Engineer: The target is a bacterial ChrB C-terminal domain-containing protein: MSFPVSAGVNFSLGSRPVPGFILPMNRSTQPTDLASQWMRQPKFVQSGAGAMKWITREDAKEDRIACPWLIRKFVDPRAEFLFVPADQVMSVARREGAIPYDVPGVELGHVDGRCSFESILHKYGLGNDPALVELARIVHAADVDGDIDTAPEGYGLQAIAKGFSLLHGRDDQRKIALESPMYDALYAFCLEREKHKAA

The starting binder is a nanobody, numbered sequentially rather than by an antibody scheme: QVQLVESGGGLVQAGGSLRLSCAASGYTGGRNVMGWYRQAPGKERELVAGIWLATGNTYYADSVKGRFTISRDNAKNTVYLQMNSLKPEDTAVYYCAALSAVLPGDNYWGQGTQVTVSS

Here is the predicted structure of the unmutated complex.
Amino acid sequence: MSFPVSAGVNFSLGSRPVPGFILPMNRSTQPTDLASQWMRQPKFVQSGAGAMKWITREDAKEDRIACPWLIRKFVDPRAEFLFVPADQVMSVARREGAIPYDVPGVELGHVDGRCSFESILHKYGLGNDPALVELARIVHAADVDGDIDTAPEGYGLQAIAKGFSLLHGRDDQRKIALESPMYDALYAFCLEREKHKAA
Amino acid sequence: QVQLVESGGGLVQAGGSLRLSCAASGYTGGRNVMGWYRQAPGKERELVAGIWLATGNTYYADSVKGRFTISRDNAKNTVYLQMNSLKPEDTAVYYCAALSAVLPGDNYWGQGTQVTVSS
């Protein structure tokens, strides 16, 4: 069942407010439009700082595309993503001031059994979002050899990620753009699942 | 389920200062940004300042830049708006919001706090 929208006008004609039930005047397009304005503002930035640059190996697969989604949605909406040959990642990172992820020997790589998505979630304190933790399980299952059975949705994600690579080859920027709505949908699925666990 | 409670509004003379607070309770998933909006009589609600909770990155509308400072205390689930050098044009109801970058329309709003700046 669809659930209450944002809090809004309550009846005052002798009836008590119904928590979580919002009358039609709370239109989702107005709050969505304001949030969209904020997310699309090129000047919506930390004062005195530019967009964060992130870098990994070209020909990106599951983890290296899921991480851009996570970063852009939860860490830095202006994030720029660089994809270079594996042997150039660290030199280009130093030259561009970019943060490397999902390469050997870096903080935001596969560390202590975590995939890079999990490492980013850990570094930025995003583990207090149970939907992100659940999404991280799914990404982990799809990406980490031998762990596919740890989340059943990992099979589907792995297949779809391979499909995007077959369709778009090494065009990693295009894969980020085209897969972003898929990760939005997976997050929404995880959020709904977590609501049922809390019930 | 998420509740946002604003405080710190009031009446102040032009040139004065106020500090608004917004305490969030029940804050969970999908709300990665908190901010302040304001609505003056007869005007549309406008974004004043925002902060990314993960990094502390901030945004300010041009009309308040240099005078207002948003900050956060993640341990208390609270954001603050320090408003200095207040002008009569800053008179409005100020609303705290917790916004989602993923789920459009799944935002939470406070009840608003009145700020009145007299000449």

Where does it sit?

Analyst: On a largely hydrophobic patch of helices and loops, including target Trp38, Met39, Phe74 and Tyr187. Every structure and outcome here is a model's prediction, not a lab result.

Engineer: Binder Gly29 grazes target Asp129 and Tyr187, and binder Val33 rests on target Trp38 and Met39. If I introduce Gly29Val/Val33Ala, does predicted binding go down?

Analyst: Yes, sharply. The mutant has no reliable pose. Trimming Val33 may remove hydrophobic support, but either mutation could be responsible.

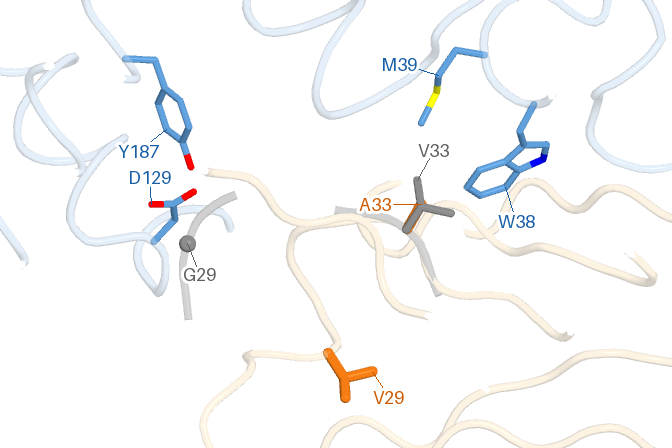
Gly29Val/Val33Ala laid onto the parent pose near target Trp38, Met39 and Tyr187, with old side chains gray, new ones orange and target residues blue. Each close-up shows one of several predicted models, with close polar atoms joined by dashes; the text counts only contacts that most of the models share.

Engineer: Binder Ile51 skims target Trp38, and binder Asn57 skims target Val75 and Asp76. Does Ile51Tyr/Asn57Asp favour or disfavour binding?

Analyst: It disfavours predicted binding. The pose shifts, bringing Asp57 loosely toward target Phe44, Val45 and Gln46, while Tyr51 gains nothing. The contacts offer no clear cause.

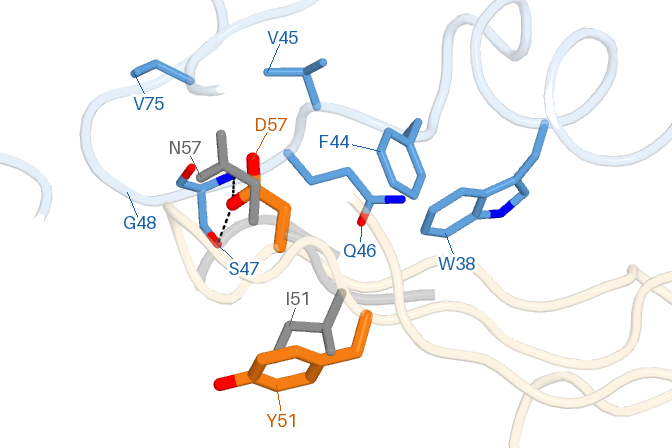
Ile51Tyr/Asn57Asp near target Trp38, Phe44, Gln46 and Val75.

Engineer: Binder Arg31 has no stable contact, and binder Thr58 brushes target Gln46 and Ser47. Could Arg31Tyr/Thr58Ala weaken the interaction?

Analyst: Unlikely; it is predicted to strengthen it, and this becomes the parent sequence. Tyr31 only grazes target Tyr187 and Ala58 has no lasting contact, so the gain may come from the accompanying shift in pose.

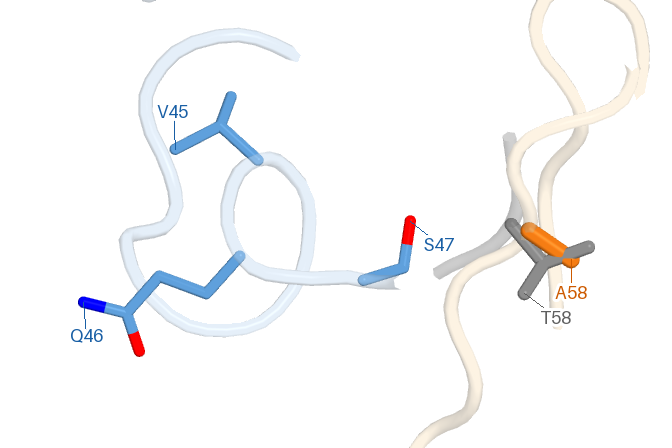
Thr58Ala beside target Val45, Gln46 and Ser47.

Engineer: Binder Gly29 lies loosely by target Asp129, Pro130, Tyr187 and Leu191, and binder Trp52 meets target Phe44, Phe74 and Pro77. How would affinity compare with Gly29Phe/Trp52Met?

Analyst: Modelled affinity is higher, making this the parent sequence. Phe29 covers target Asp129 and Pro130, and Met52 nestles among target Met39, Phe74 and Pro77. Binder Asn57 and Tyr59 gain hydrogen bonds. The added ring, the more flexible methionine or both may improve the fit.

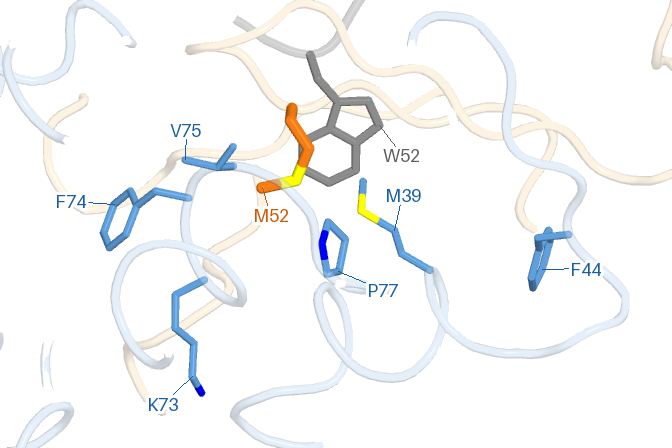
Trp52Met among target Met39, Phe44, Phe74 and Pro77.

Engineer: Binder Asn32 hydrogen-bonds to the backbone of target Lys73 and touches neighbouring Phe74, while binder Leu99 meets target Ala35. With Asn32Phe/Leu99Phe, does binding go down?

Analyst: Yes, predicted binding drops steeply. Phe32 reaches target Met39, Lys73, Phe74 and Pro77, and Phe99 adds target Trp38, but the hydrogen bond is gone. Extra hydrophobic contact apparently cannot offset that loss or the added bulk.

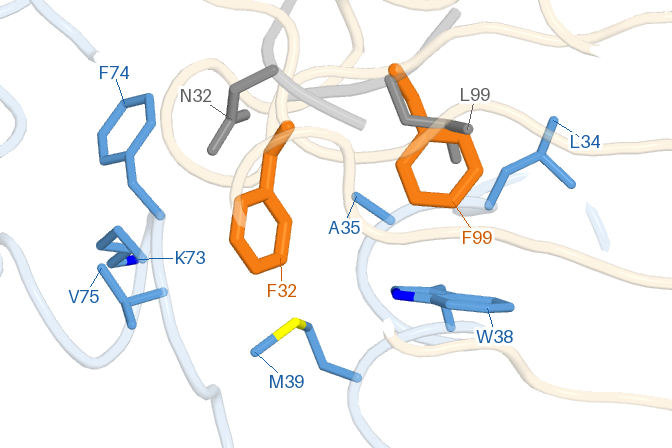
Asn32Phe/Leu99Phe near target Ala35, Trp38, Lys73 and Phe74.

Engineer: Binder Phe29 covers target Asp129 and Pro130. Binder Tyr59 lies against target Met39, Pro77 and Arg78 and hydrogen-bonds to target Gln46. Does Phe29His/Tyr59Asn favour or disfavour binding?

Analyst: It disfavours modelled binding. His29 keeps those neighbours and bonds to the backbone of target Asn128, but Asn59 meets only target Trp38. Losing the tyrosine's broad coverage seems the likelier cost.

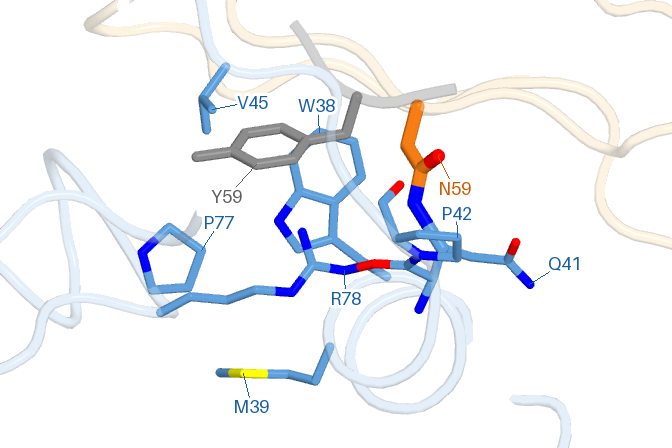
Tyr59Asn near target Trp38, Met39, Pro77 and Arg78.

Engineer: The backbone of binder Gly30 bonds to target Tyr187, and binder Val102 sits among target Trp69, Lys73, Phe74, Asp184 and Tyr187. Could Gly30Tyr/Val102Asn weaken the interaction?

Analyst: Yes, a large loss is predicted, with no dependable pose. A polar amide probably suits that aromatic pocket poorly, and tyrosine may not fit where glycine does.

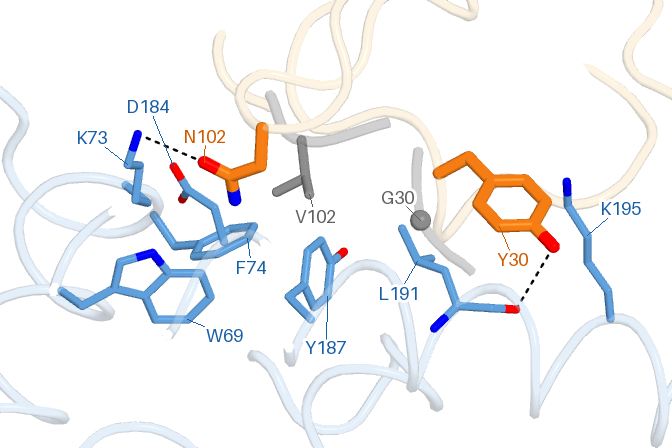
Gly30Tyr/Val102Asn with target Trp69, Phe74 and Tyr187.

Engineer: Binder Ser100 brushes target Ala35, and binder Tyr108 has no regular partner. Imagine Ser100Asp/Tyr108Glu: how would affinity compare?

Analyst: Predicted affinity is comparable, so the parent sequence stays. Neither acid engages the target consistently, which may be why the charges are tolerated.

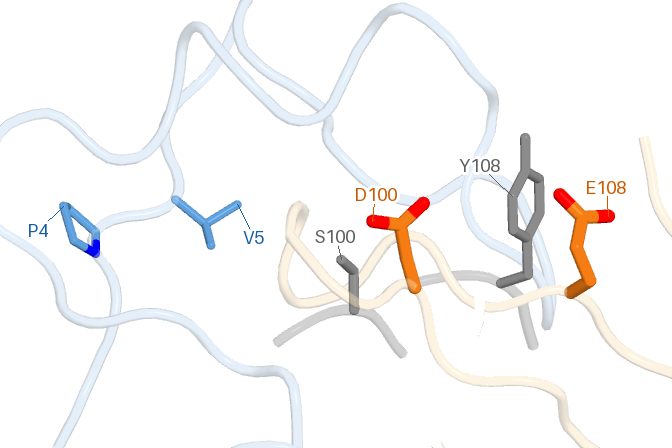
Ser100Asp/Tyr108Glu with target Pro4 and Val5.

Engineer: Binder Pro104 makes no lasting contact, and binder Asn107 grazes target Ser6. If I introduce Pro104His/Asn107His, does binding go down?

Analyst: No, computed binding holds steady, and the mutant is not kept. His104 meets target Leu34, and His107 skims target Phe3 and Asp33. These contacts seem to add little.

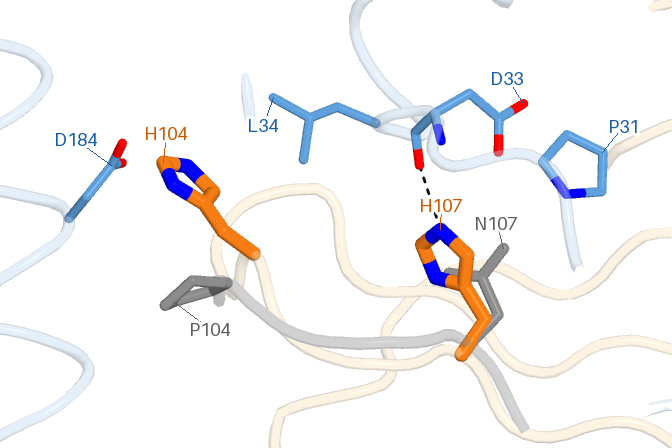
Pro104His/Asn107His near target Pro31, Asp33 and Leu34, with the parent laid onto the new pose.

Engineer: Binder Gly50 brushes target Trp38 and Met39, binder Thr55 meets target Val75 and Tyr124, and binder Ala101 bonds through its backbone to target Lys73. Does Gly50Ala/Thr55Ile/Ala101Ser favour or disfavour binding?

Analyst: It favours predicted binding and becomes the parent sequence. Ala50 rests on target Trp38, and Ile55 offers the same partners a more hydrophobic surface. Ser101 adds hydrogen bonds to target Ser36 and the backbone of target Lys73. Any of these could contribute.

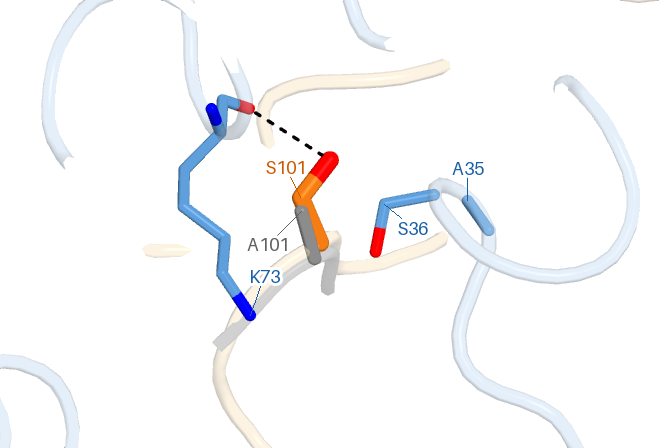
Ala101Ser beside target Ala35, Ser36 and Lys73.

Engineer: Binder Gly30 still bonds to target Tyr187, and binder Pro104 now touches target Pro31. Could Gly30Ala/Pro104Ala weaken the interaction?

Analyst: Yes, it is expected to weaken greatly. Ala30 trades the bond for contact with target Leu191, and Ala104 disengages. Glycine permits unusual backbone angles and proline restricts them, so either loop may change shape.

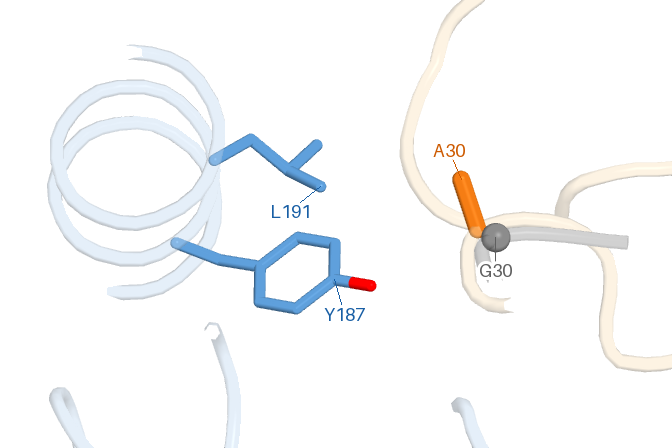
Gly30Ala near target Tyr187 and Leu191.

Engineer: Binder Ser101 bonds to target Ser36 and Lys73, and binder Val102 fills the aromatic pocket. How would affinity compare with Ser101Asn/Val102Pro?

Analyst: Modelled affinity is far lower. Both new residues bond to target Lys73, but their links to target Ser36, Trp69 and Asp184 disappear. Proline may distort the loop and fill the pocket less well.

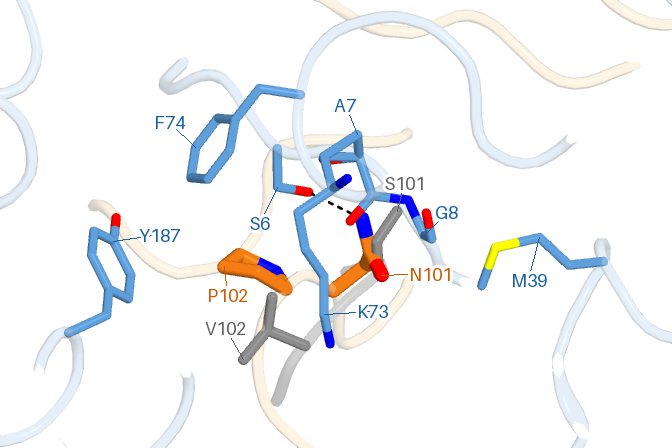
Ser101Asn/Val102Pro near target Lys73, Phe74 and Tyr187.

Engineer: Binder Gly30 bonds to target Tyr187, and binder Met52 contacts target Met39, Phe74 and Pro77. With Gly30Ile/Met52Ile, does binding go down?

Analyst: Yes, predicted binding falls heavily. Ile30 meets target Leu191 instead, and Ile52 retains only target Pro77. Branched isoleucine probably lacks methionine's reach and glycine's backbone freedom.

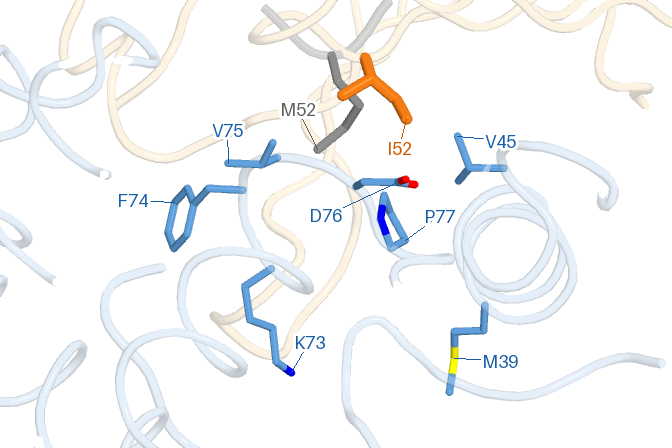
Met52Ile among target Met39, Phe74 and Pro77.

Engineer: Binder Ala50 rests on target Trp38, and binder Gly105 has no stable partner. Does Ala50Gly/Gly105Asp favour or disfavour binding?

Analyst: Neither, in the prediction, so the parent sequence stays. Gly50 brushes target Trp38 and Met39, and Asp105 stays free, suggesting the Ala50 methyl is dispensable. Binder Gly30 also loses its hydrogen bond, so that bond alone is unlikely to explain the losses when Gly30 is replaced.

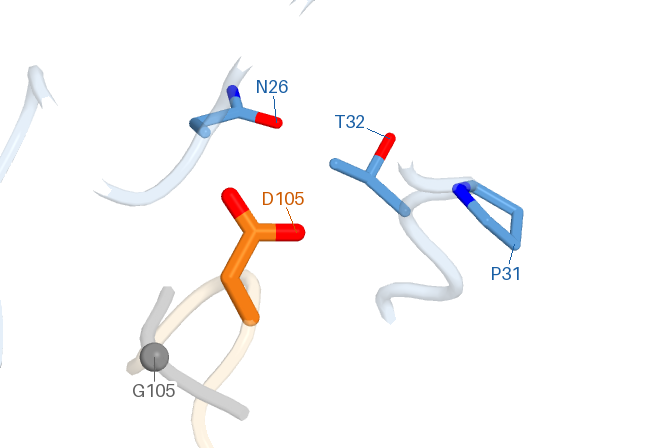
Gly105Asp with target Asn26, Pro31 and Thr32, the parent laid onto the new pose.

Engineer: Binder Met52 contacts target Met39, Phe74 and Pro77, binder Ser101 bonds to target Ser36 and Lys73, and binder Gly105 is free. Could Met52Gly/Ser101Ala/Gly105Asp weaken the interaction?

Analyst: Yes, the predicted loss is large. Gly52 merely grazes target Trp38, Ala101 holds only target Lys73, and Asp105 remains free. Since Asp105 is tolerated in the previous mutant, the missing methionine, serine hydroxyl or both are the likelier causes.

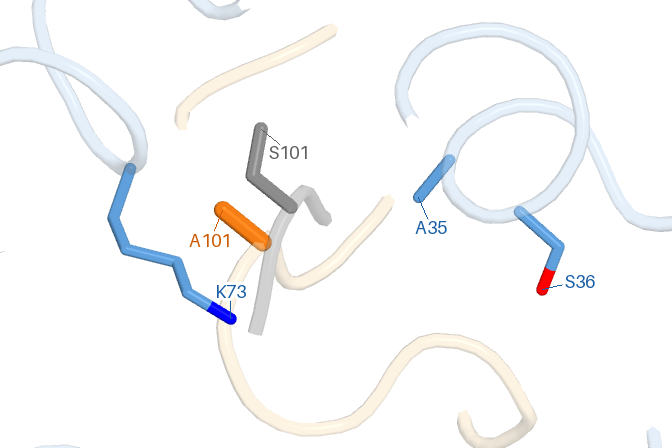
Ser101Ala beside target Ala35, Ser36 and Lys73.

Engineer: Binder Tyr27 leans on target Lys195, binder Tyr59 spans target Met39, Gln46, Pro77 and Arg78, and binder Ser101 has those same bonds. How would affinity compare with Tyr27His/Tyr59Ala/Ser101Lys?

Analyst: Computed affinity is much lower. His27 only skims target Ala198, Ala59 meets target Phe44, and Lys101 touches target Met39 and Lys73 without hydrogen bonds. Lost aromatic coverage and lost bonds may both matter.

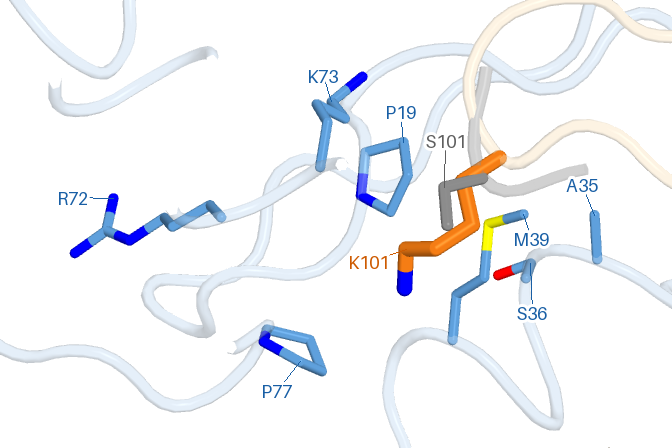
Ser101Lys near target Ser36, Met39 and Lys73.

Engineer: Which sequence comes out best?

Analyst: The one carrying Gly29Phe/Arg31Tyr/Gly50Ala/Trp52Met/Thr55Ile/Thr58Ala/Ala101Ser: QVQLVESGGGLVQAGGSLRLSCAASGYTFGYNVMGWYRQAPGKERELVAAIMLAIGNAYYADSVKGRFTISRDNAKNTVYLQMNSLKPEDTAVYYCAALSSVLPGDNYWGQGTQVTVSS

Its predicted binding is far better than the starting binder's, with moderate confidence in the interface.

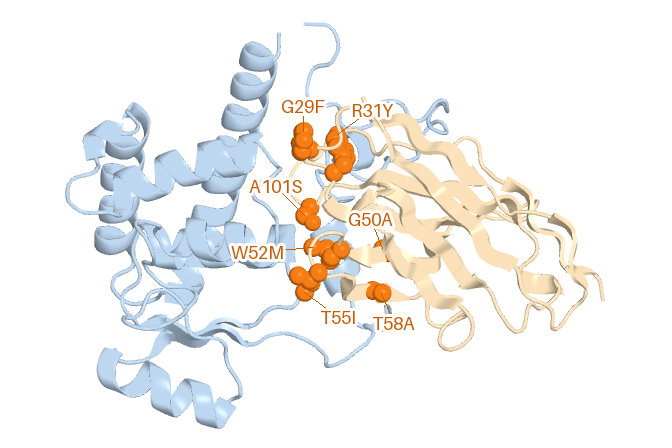
The final complex, with the target pale blue, the binder pale orange and side chains that differ from the start as orange spheres.

Engineer: What does this target want from a binder?

Analyst: The mutations come in groups, so individual roles are inferred. The predictions favour fitted hydrophobic side chains: binder Val102 among target Trp69, Phe74 and Tyr187, flexible Met52 against target Met39, Phe74 and Pro77, and Ile55 by target Val75 and Tyr124. They also favour broad rings at binder positions 29 and 59, and small polar Asn32 and Ser101 bonding to the backbone of target Lys73.

Keep binder Gly30, since every mutant replacing it is predicted to fare far worse. In the binder, avoid bulk at 32 and 101, asparagine or proline at 102, and trimming Val33, Met52 or Tyr59. Acids at 100, 105 and 108 appear tolerated but bring no predicted gain.